# Mutating a minibinder against GrdX

The binder covers a mostly helical patch on the GrdX protein of Fretibacterium, where aromatic and aliphatic side chains lie among acidic and basic ones, with a loop alongside.

Target sequence: MKNNTVLVSNNEELCQRVREGRFVKGSSLDVLLSVRNSVHLGSHLLTHPLCGNLRPYQQPFRSVLIREFPGELVDLDSLSMIENAVAVYKSCEGRLLFPEDLETHRRADYAFIDGELMRESLERYGLLSASAVLVPAPLHSLSKGGDSQ

The starting minibinder, 65 residues long: SNYSFREYLEKLLSSPPEKQYEIVESMIGDFPVEEMLKELKKHKKVPPPILRYLEYVKEDEEENQ

A model of the two together, with the target as the first chain:
Amino acid sequence: MKNNTVLVSNNEELCQRVREGRFVKGSSLDVLLSVRNSVHLGSHLLTHPLCGNLRPYQQPFRSVLIREFPGELVDLDSLSMIENAVAVYKSCEGRLLFPEDLETHRRADYAFIDGELMRESLERYGLLSASAVLVPAPLHSLSKGGDSQ
Amino acid sequence: SNYSFREYLEKLLSSPPEKQYEIVESMIGDFPVEEMLKELKKHKKVPPPILRYLEYVKEDEEENQ
């Protein structure tokens, strides 16, 4: 049996920095729908699909860790969790933010926050070395000497 | 989600940055973002991206009213 731990995310920069990233272009709902498809094919959720307790319409990025088991039976706990997450996001579908529609610095701030929320899980499941830089802070927010005060 | 503002603030300031993001999101459900910004800006332990996130939330709320 082959085990694959994969990050499924619309955070392109995060996907590029982890060992196994699967980029989904689109909204947070598009990510959750992709994850749901994987669960129906036997994947298990490793993180809660609503991780971070962020409002669907105030965080354009959604990242979910899964373990793939191609051809395995559906994991009912994973299915229950992902269906609930999809329902939450569908209730807000008309208000969802698309990353490509945001100003660059705003998108970068959201991408950074998503990376920080996922850091511990990414390290735990071996997708990240402890020394890796995930998503860099936006350049305008880097103030040498200012943040240490 | 039924904590007082002071209780949330104490939790926030005693938590590492990654936990702070989750606490702030819970606070948004309970308190006006402008009040949160005024208080959180007083504390260096609050990561700047959290403050900018709150500014975006405030901006969106103003545009949707």

Every structure and effect here is computed rather than measured, with outcomes resting on how a structure prediction model scores the interface.

At the start, two binder helices meet the target. From helix 2, Tyr21 rests against target Ile113, Glu116 and Leu117, while Glu25 touches target Leu54 and pairs with Arg55. From helix 4, Pro49, Arg52, Tyr53, Tyr56 and Asp60 line the target stretch from Arg106 to Ile113, and Val57 meets target Gln58. Each mutant is made from, and compared with, the best design so far, called the parent. Mutations always refer to the binder.

1. What happens when Tyr56→Glu puts an acid in place of a ring on helix 4? The result is a large predicted loss. The tyrosine lies against target Arg106, Asp109 and Tyr110 and hydrogen-bonds to Asp109, whereas the mutant cannot be placed reliably. Losing the ring and bringing a negative charge near target Asp109 may both be costly.

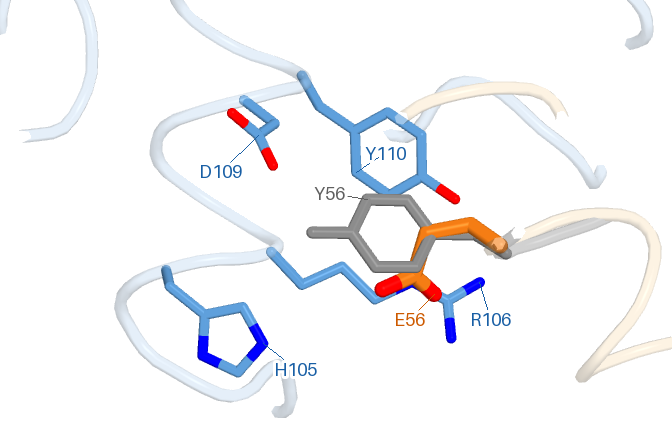
Tyr56→Glu laid onto the parent's pose, with the old side chain gray, the new one orange, and target His105, Arg106, Asp109 and Tyr110 blue. These views use one predicted model apiece and draw its polar contacts as dashes; a bond that most other predictions lack is treated as absent in the text.

2. Does shortening an acid on helix 4, Glu61→Asp, matter? By the score it makes little difference, and the parent stays. The glutamate has no lasting partner, while the aspartate forms a salt bridge with target Arg55. The binder also shifts, picking up contacts with target Gln58 and Arg95 and dropping one with Ser141, so the changes may cancel.

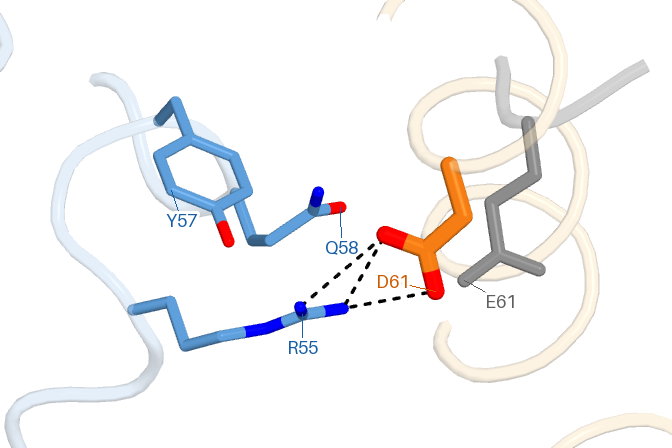
Glu61→Asp with target Arg55, Tyr57 and Gln58.

3. How do Tyr21→Arg, Ile28→Asp, Tyr56→Trp and Val57→Leu fare together? This mutant is a far poorer predicted binder. Both tyrosines have several target neighbours in the parent, while binder Ile28 only grazes target Arg55 and binder Val57 meets target Gln58. Replacing the tyrosines is a plausible cause, but with no trustworthy pose and four mutations at once, the blame cannot be assigned.

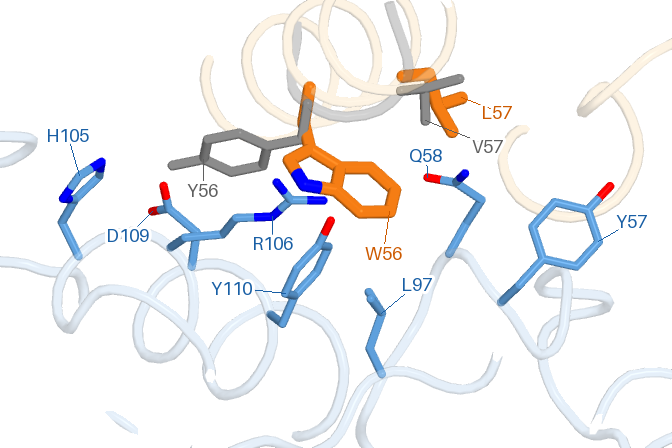
Tyr56→Trp and Val57→Leu laid onto the parent's pose, near target Gln58, Arg106, Asp109 and Tyr110.

4. What does Tyr21→Lys do on its own? The modelled interaction gets much weaker. The ring on helix 2 covers target Ile113, Glu116 and Leu117, and the lysine mutant finds no dependable placement. Although lysine could in principle pair with target Glu116, a flexible charged chain is probably a poor cover for the two hydrophobic residues.

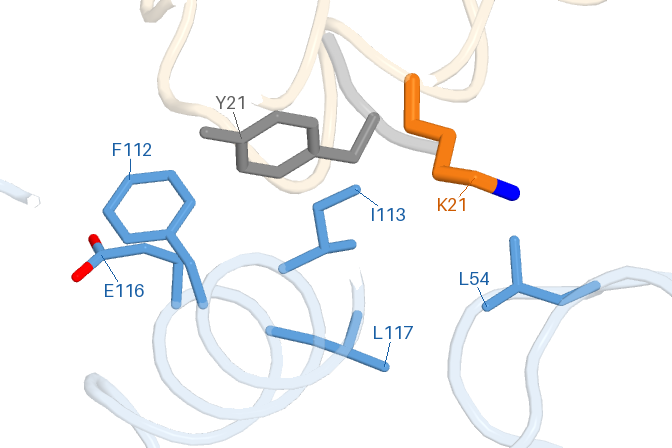
Tyr21→Lys with target Phe112, Ile113, Glu116 and Leu117.

5. What about Glu25→Val, one turn along helix 2? It brings a large predicted gain and becomes the parent. Valine gives up the salt bridge to target Arg55, keeps Leu54 and reaches Leu117. The binder shifts so that its Ser26 makes a backbone hydrogen bond with target Asn53 and its Ile28 meets target Leu54, while its Tyr21 leaves target Leu117. A site between two leucines seems to suit a nonpolar side chain more than a charge.

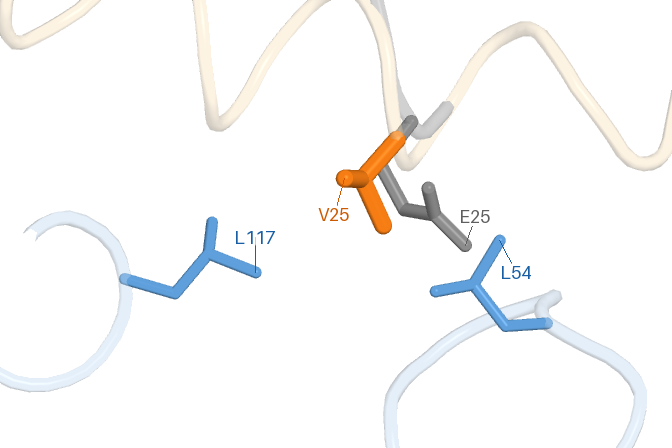
Glu25→Val with target Leu54 and Leu117, the old binder laid onto the new pose.

6. Does one extra carbon on helix 4, Val57→Ile, register? The mutant is superior by the score and is carried forward. In the shifted pose valine only brushes target Gln58, whereas isoleucine sits against it. The longer branch probably closes a small gap.

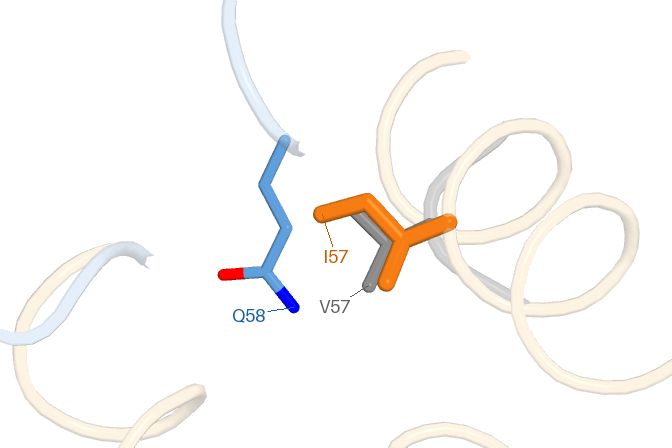
Val57→Ile with target Gln58.

7. In this new setting, what comes of going back with Val25→Glu? The mutant is far inferior by the score, so valine stays. Glutamate keeps target Leu54 and makes a backbone hydrogen bond with Asn53, but loses Leu117. New contacts from binder Arg52 to target His140 and from binder Tyr53 to target Leu54 do not compensate. The exchange now points the same way in both directions, supporting a nonpolar residue here.

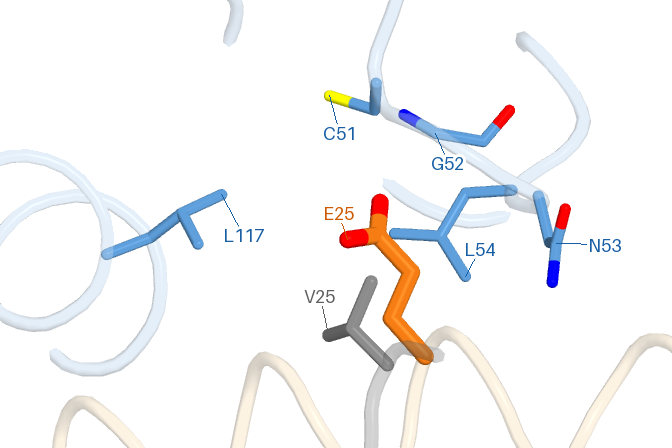
Val25→Glu with target Gly52, Asn53, Leu54 and Leu117.

8. How does Pro49→Val, early in helix 4, turn out? It gives a better predicted binder and the next parent. Proline touches only target Phe112, while valine also reaches Asp109 and Ile113. That wider coverage appears to outweigh the packing lost between binder Tyr21 and target Ile113, and between binder Arg52 and target Asp109.

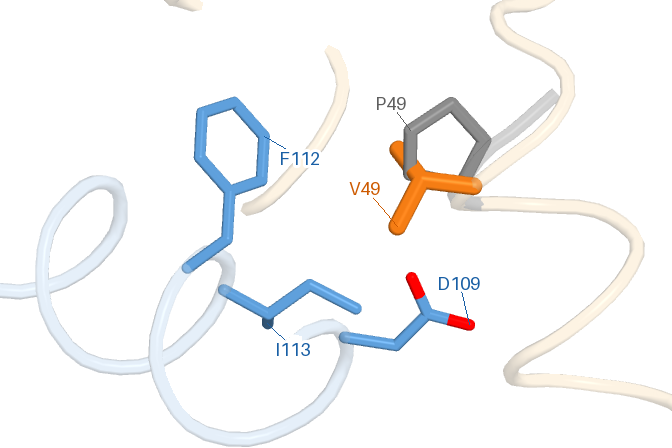
Pro49→Val with target Asp109, Phe112 and Ile113.

9. What follows from combining Ser15→Ala, Ser26→Glu, His43→Tyr and Tyr53→Phe? The modelled interaction gets stronger, and all four are kept. Binder positions 15 and 43 lie in loops without steady target contact, and position 26 retains its backbone hydrogen bond with target Asn53. Without its hydroxyl, the ring at 53 loses a hydrogen bond to the backbone of target Gln58 but adds Leu54 to its neighbours Tyr110 and Ile113. Elsewhere, binder Lys19 pairs with target Glu120, and binder Val25 gains target Gly52 and Asn53. Phenylalanine may suit its hydrophobic surroundings, though its share is not isolated.

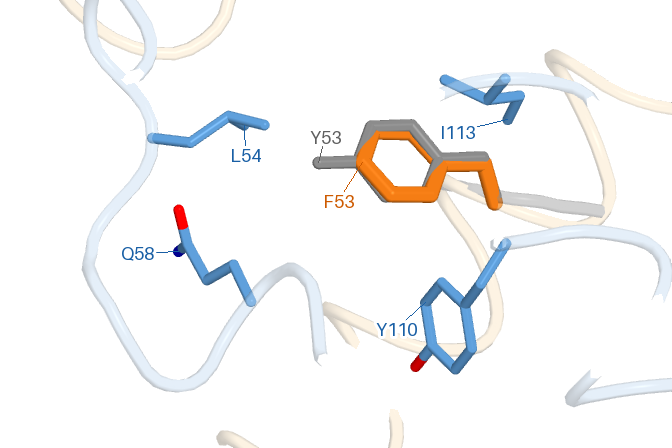
Tyr53→Phe with target Leu54, Gln58, Tyr110 and Ile113, the old binder laid onto the new pose.

10. Where do Tyr21→Asn, Glu22→Asp, Glu26→Leu and Phe53→Met lead? They lead to a large predicted loss. In the parent, Tyr21 now spans target Phe112, Ile113, Glu116 and Leu117, and asparagine merely skims the last two. Methionine at 53 lets go of target Leu54. Binder Asp22 grazes target Leu117 where Glu22 sits near target Glu120, and the backbone bond at 26 survives. The missing rings are the likeliest cause.

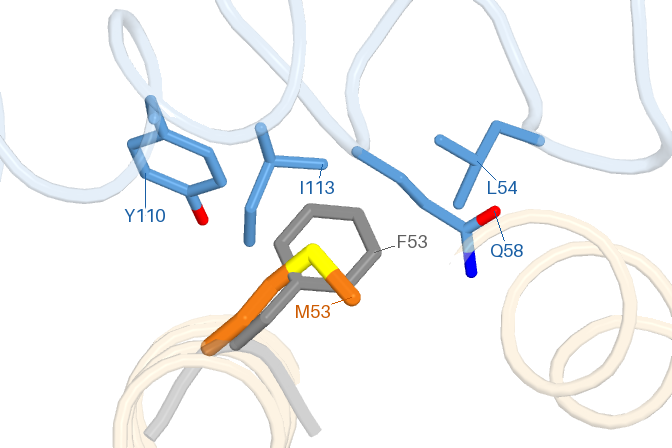
Phe53→Met with target Leu54, Gln58, Tyr110 and Ile113.

11. What if the mutations are Lys19→Gln, Tyr21→Trp, Phe53→Leu and Tyr56→Phe? Predicted binding is much poorer, and no reliable pose emerges. The set removes the charge that pairs with target Glu120 and the hydroxyl that can bond to target Asp109, while enlarging one well-packed side chain and shrinking another. Any of these could matter, so even chemically mild swaps can be costly in combination.

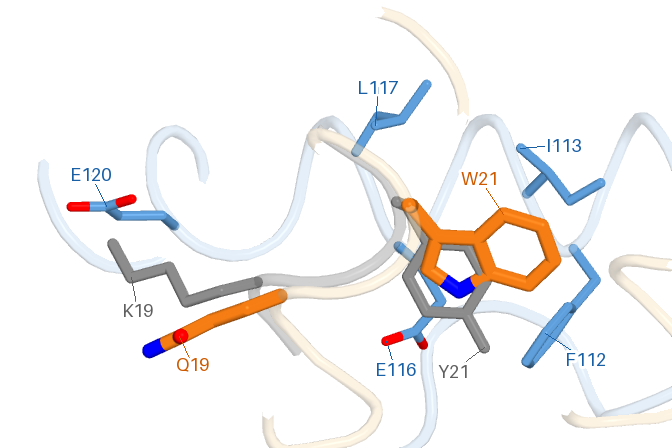
Tyr21→Trp and Lys19→Gln with target Phe112, Ile113, Glu116, Leu117 and Glu120.

12. How does the design respond to Tyr8→Arg, Val25→Leu, Phe53→Ile and Ile57→Val? By the score, it is far inferior to the parent. Leucine at 25 keeps both target leucines but loses the loop residues Gly52 and Asn53. Isoleucine at 53 trades target Leu54 for Asp109, valine at 57 hardly reaches target Gln58, and binder Tyr21 slips off target Leu117. Position 8, on helix 1, has no steady contact either way. Shape seems to count as well as hydrophobicity.

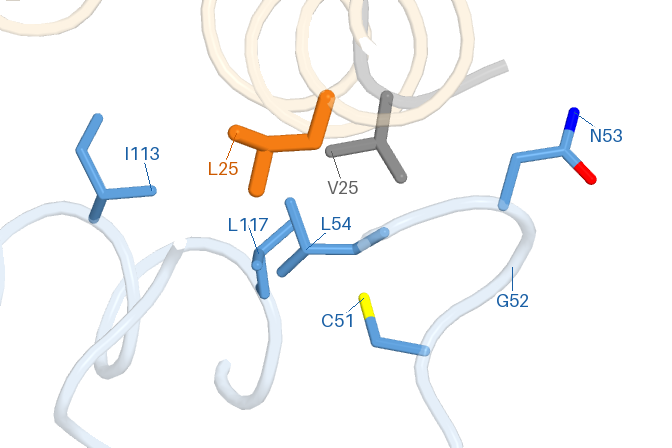
Val25→Leu with target Gly52, Asn53, Leu54 and Leu117.

13. What is the effect of Arg52→Tyr on helix 4? The modelled interaction becomes far weaker. In the current parent, arginine lies against target Asp109 and Leu142 and forms a salt bridge with the aspartate, whereas tyrosine finds no stable partner. Other binder residues lose contacts with target Gly52, Arg95 and Arg106. A long, positive side chain probably helps hold this helix in place.

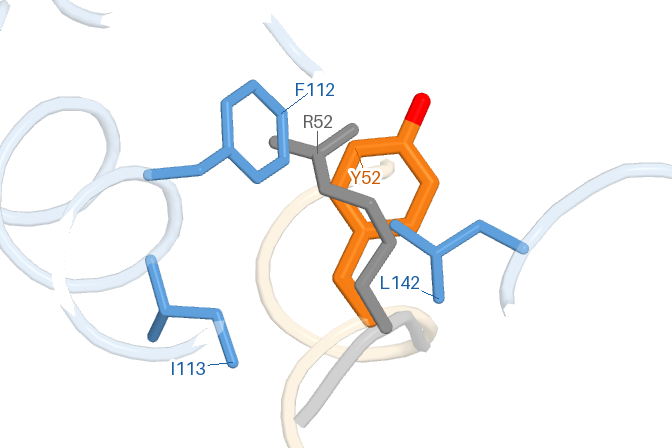
Arg52→Tyr with target Phe112, Ile113 and Leu142, the old binder laid onto the new pose.

14. What do Lys41→Asp, Phe53→Met, Tyr56→Glu and Ile57→His add up to? Their sum is a large predicted loss. Glutamate at 56 forms a salt bridge with target Arg106 and a hydrogen bond with Tyr110, but gives up Asp109. Methionine at 53 retains only target Ile113, histidine still meets target Gln58, and position 41 on helix 3 remains without a partner. Binder Glu59 also loses its own bridge to target Arg106. The new polar bonds apparently cannot make up for two rings.

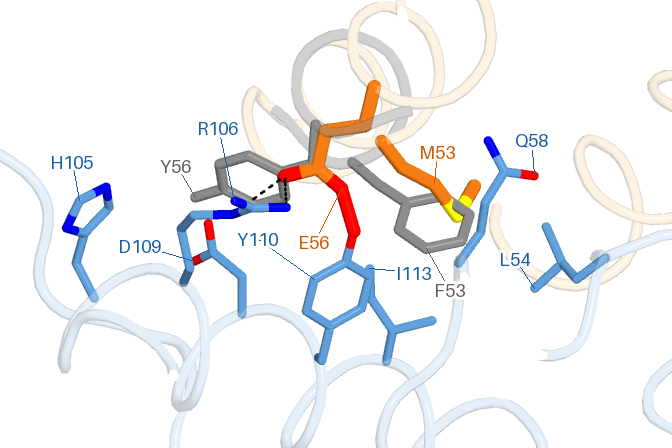
Tyr56→Glu and Phe53→Met with target Leu54, Arg106, Asp109, Tyr110 and Ile113.

15. Does removing a side chain from helix 2, Glu22→Gly, change anything? Predicted binding stays about level, and the parent is retained. Glutamate sits near the like charge of target Glu120, while glycine just brushes target Leu117. Either the repulsion is mild, or its relief may be offset by glycine's low preference for helices.

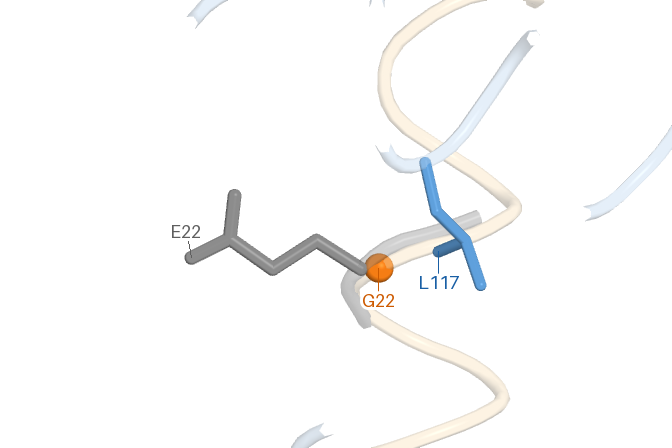
Glu22→Gly with target Leu117.

16. And what of Pro48→Tyr, near the start of helix 4? The score is essentially unmoved, so proline stays. Proline has no regular target partner, and tyrosine reaches target Lys144, while binder Val25 loses target Asn53. A contact with an outlying lysine probably adds little.

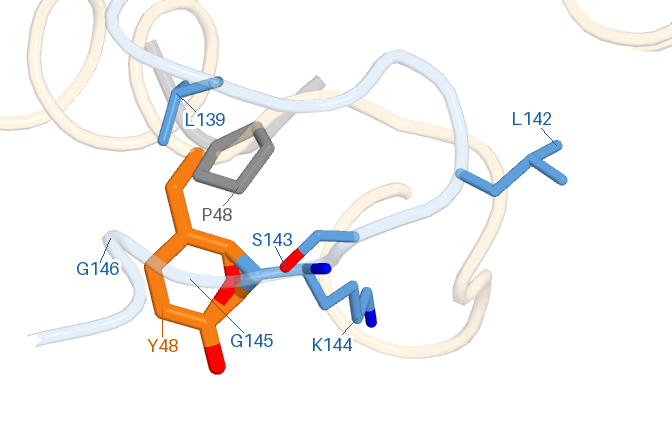
Pro48→Tyr with target Leu142, Ser143, Lys144 and Gly145.

The best design overall is mutant 9, which carries Ser15→Ala, Glu25→Val, Ser26→Glu, His43→Tyr, Pro49→Val, Tyr53→Phe and Val57→Ile. It is a far better predicted binder than the starting design, and its interface is modelled with confidence.

Final sequence: SNYSFREYLEKLLSAPPEKQYEIVVEMIGDFPVEEMLKELKKYKKVPPVILRFLEYIKEDEEENQ

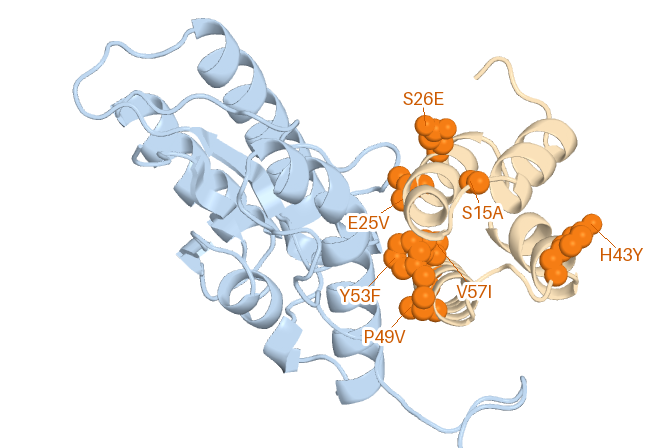
The final complex, with the target pale blue, the binder pale orange, and side chains that differ from the start as orange spheres.

The predictions favor a binder that covers target Leu54, Tyr110, Phe112, Ile113 and Leu117 with closely fitting hydrophobic side chains. On helix 2, that means tyrosine at 21 and a compact valine at 25. On helix 4, it means valine at 49, tyrosine at 56 and an isoleucine at 57 long enough to reach target Gln58. Phenylalanine appears to suit position 53, although the evidence comes only from combined mutations.

Around this core, the predictions favor arginine at binder position 52, facing target Asp109. The final model also pairs binder Lys19, Glu59 and Asp60 with target Glu120, Arg106 and Arg95 respectively, but none of these is tested alone. The changes to avoid are lysine at 21, glutamate at 25 or 56, tyrosine at 52, and replacing several interface rings at once. Extra contacts at the rim, from positions 48 and 61, bring no clear predicted gain.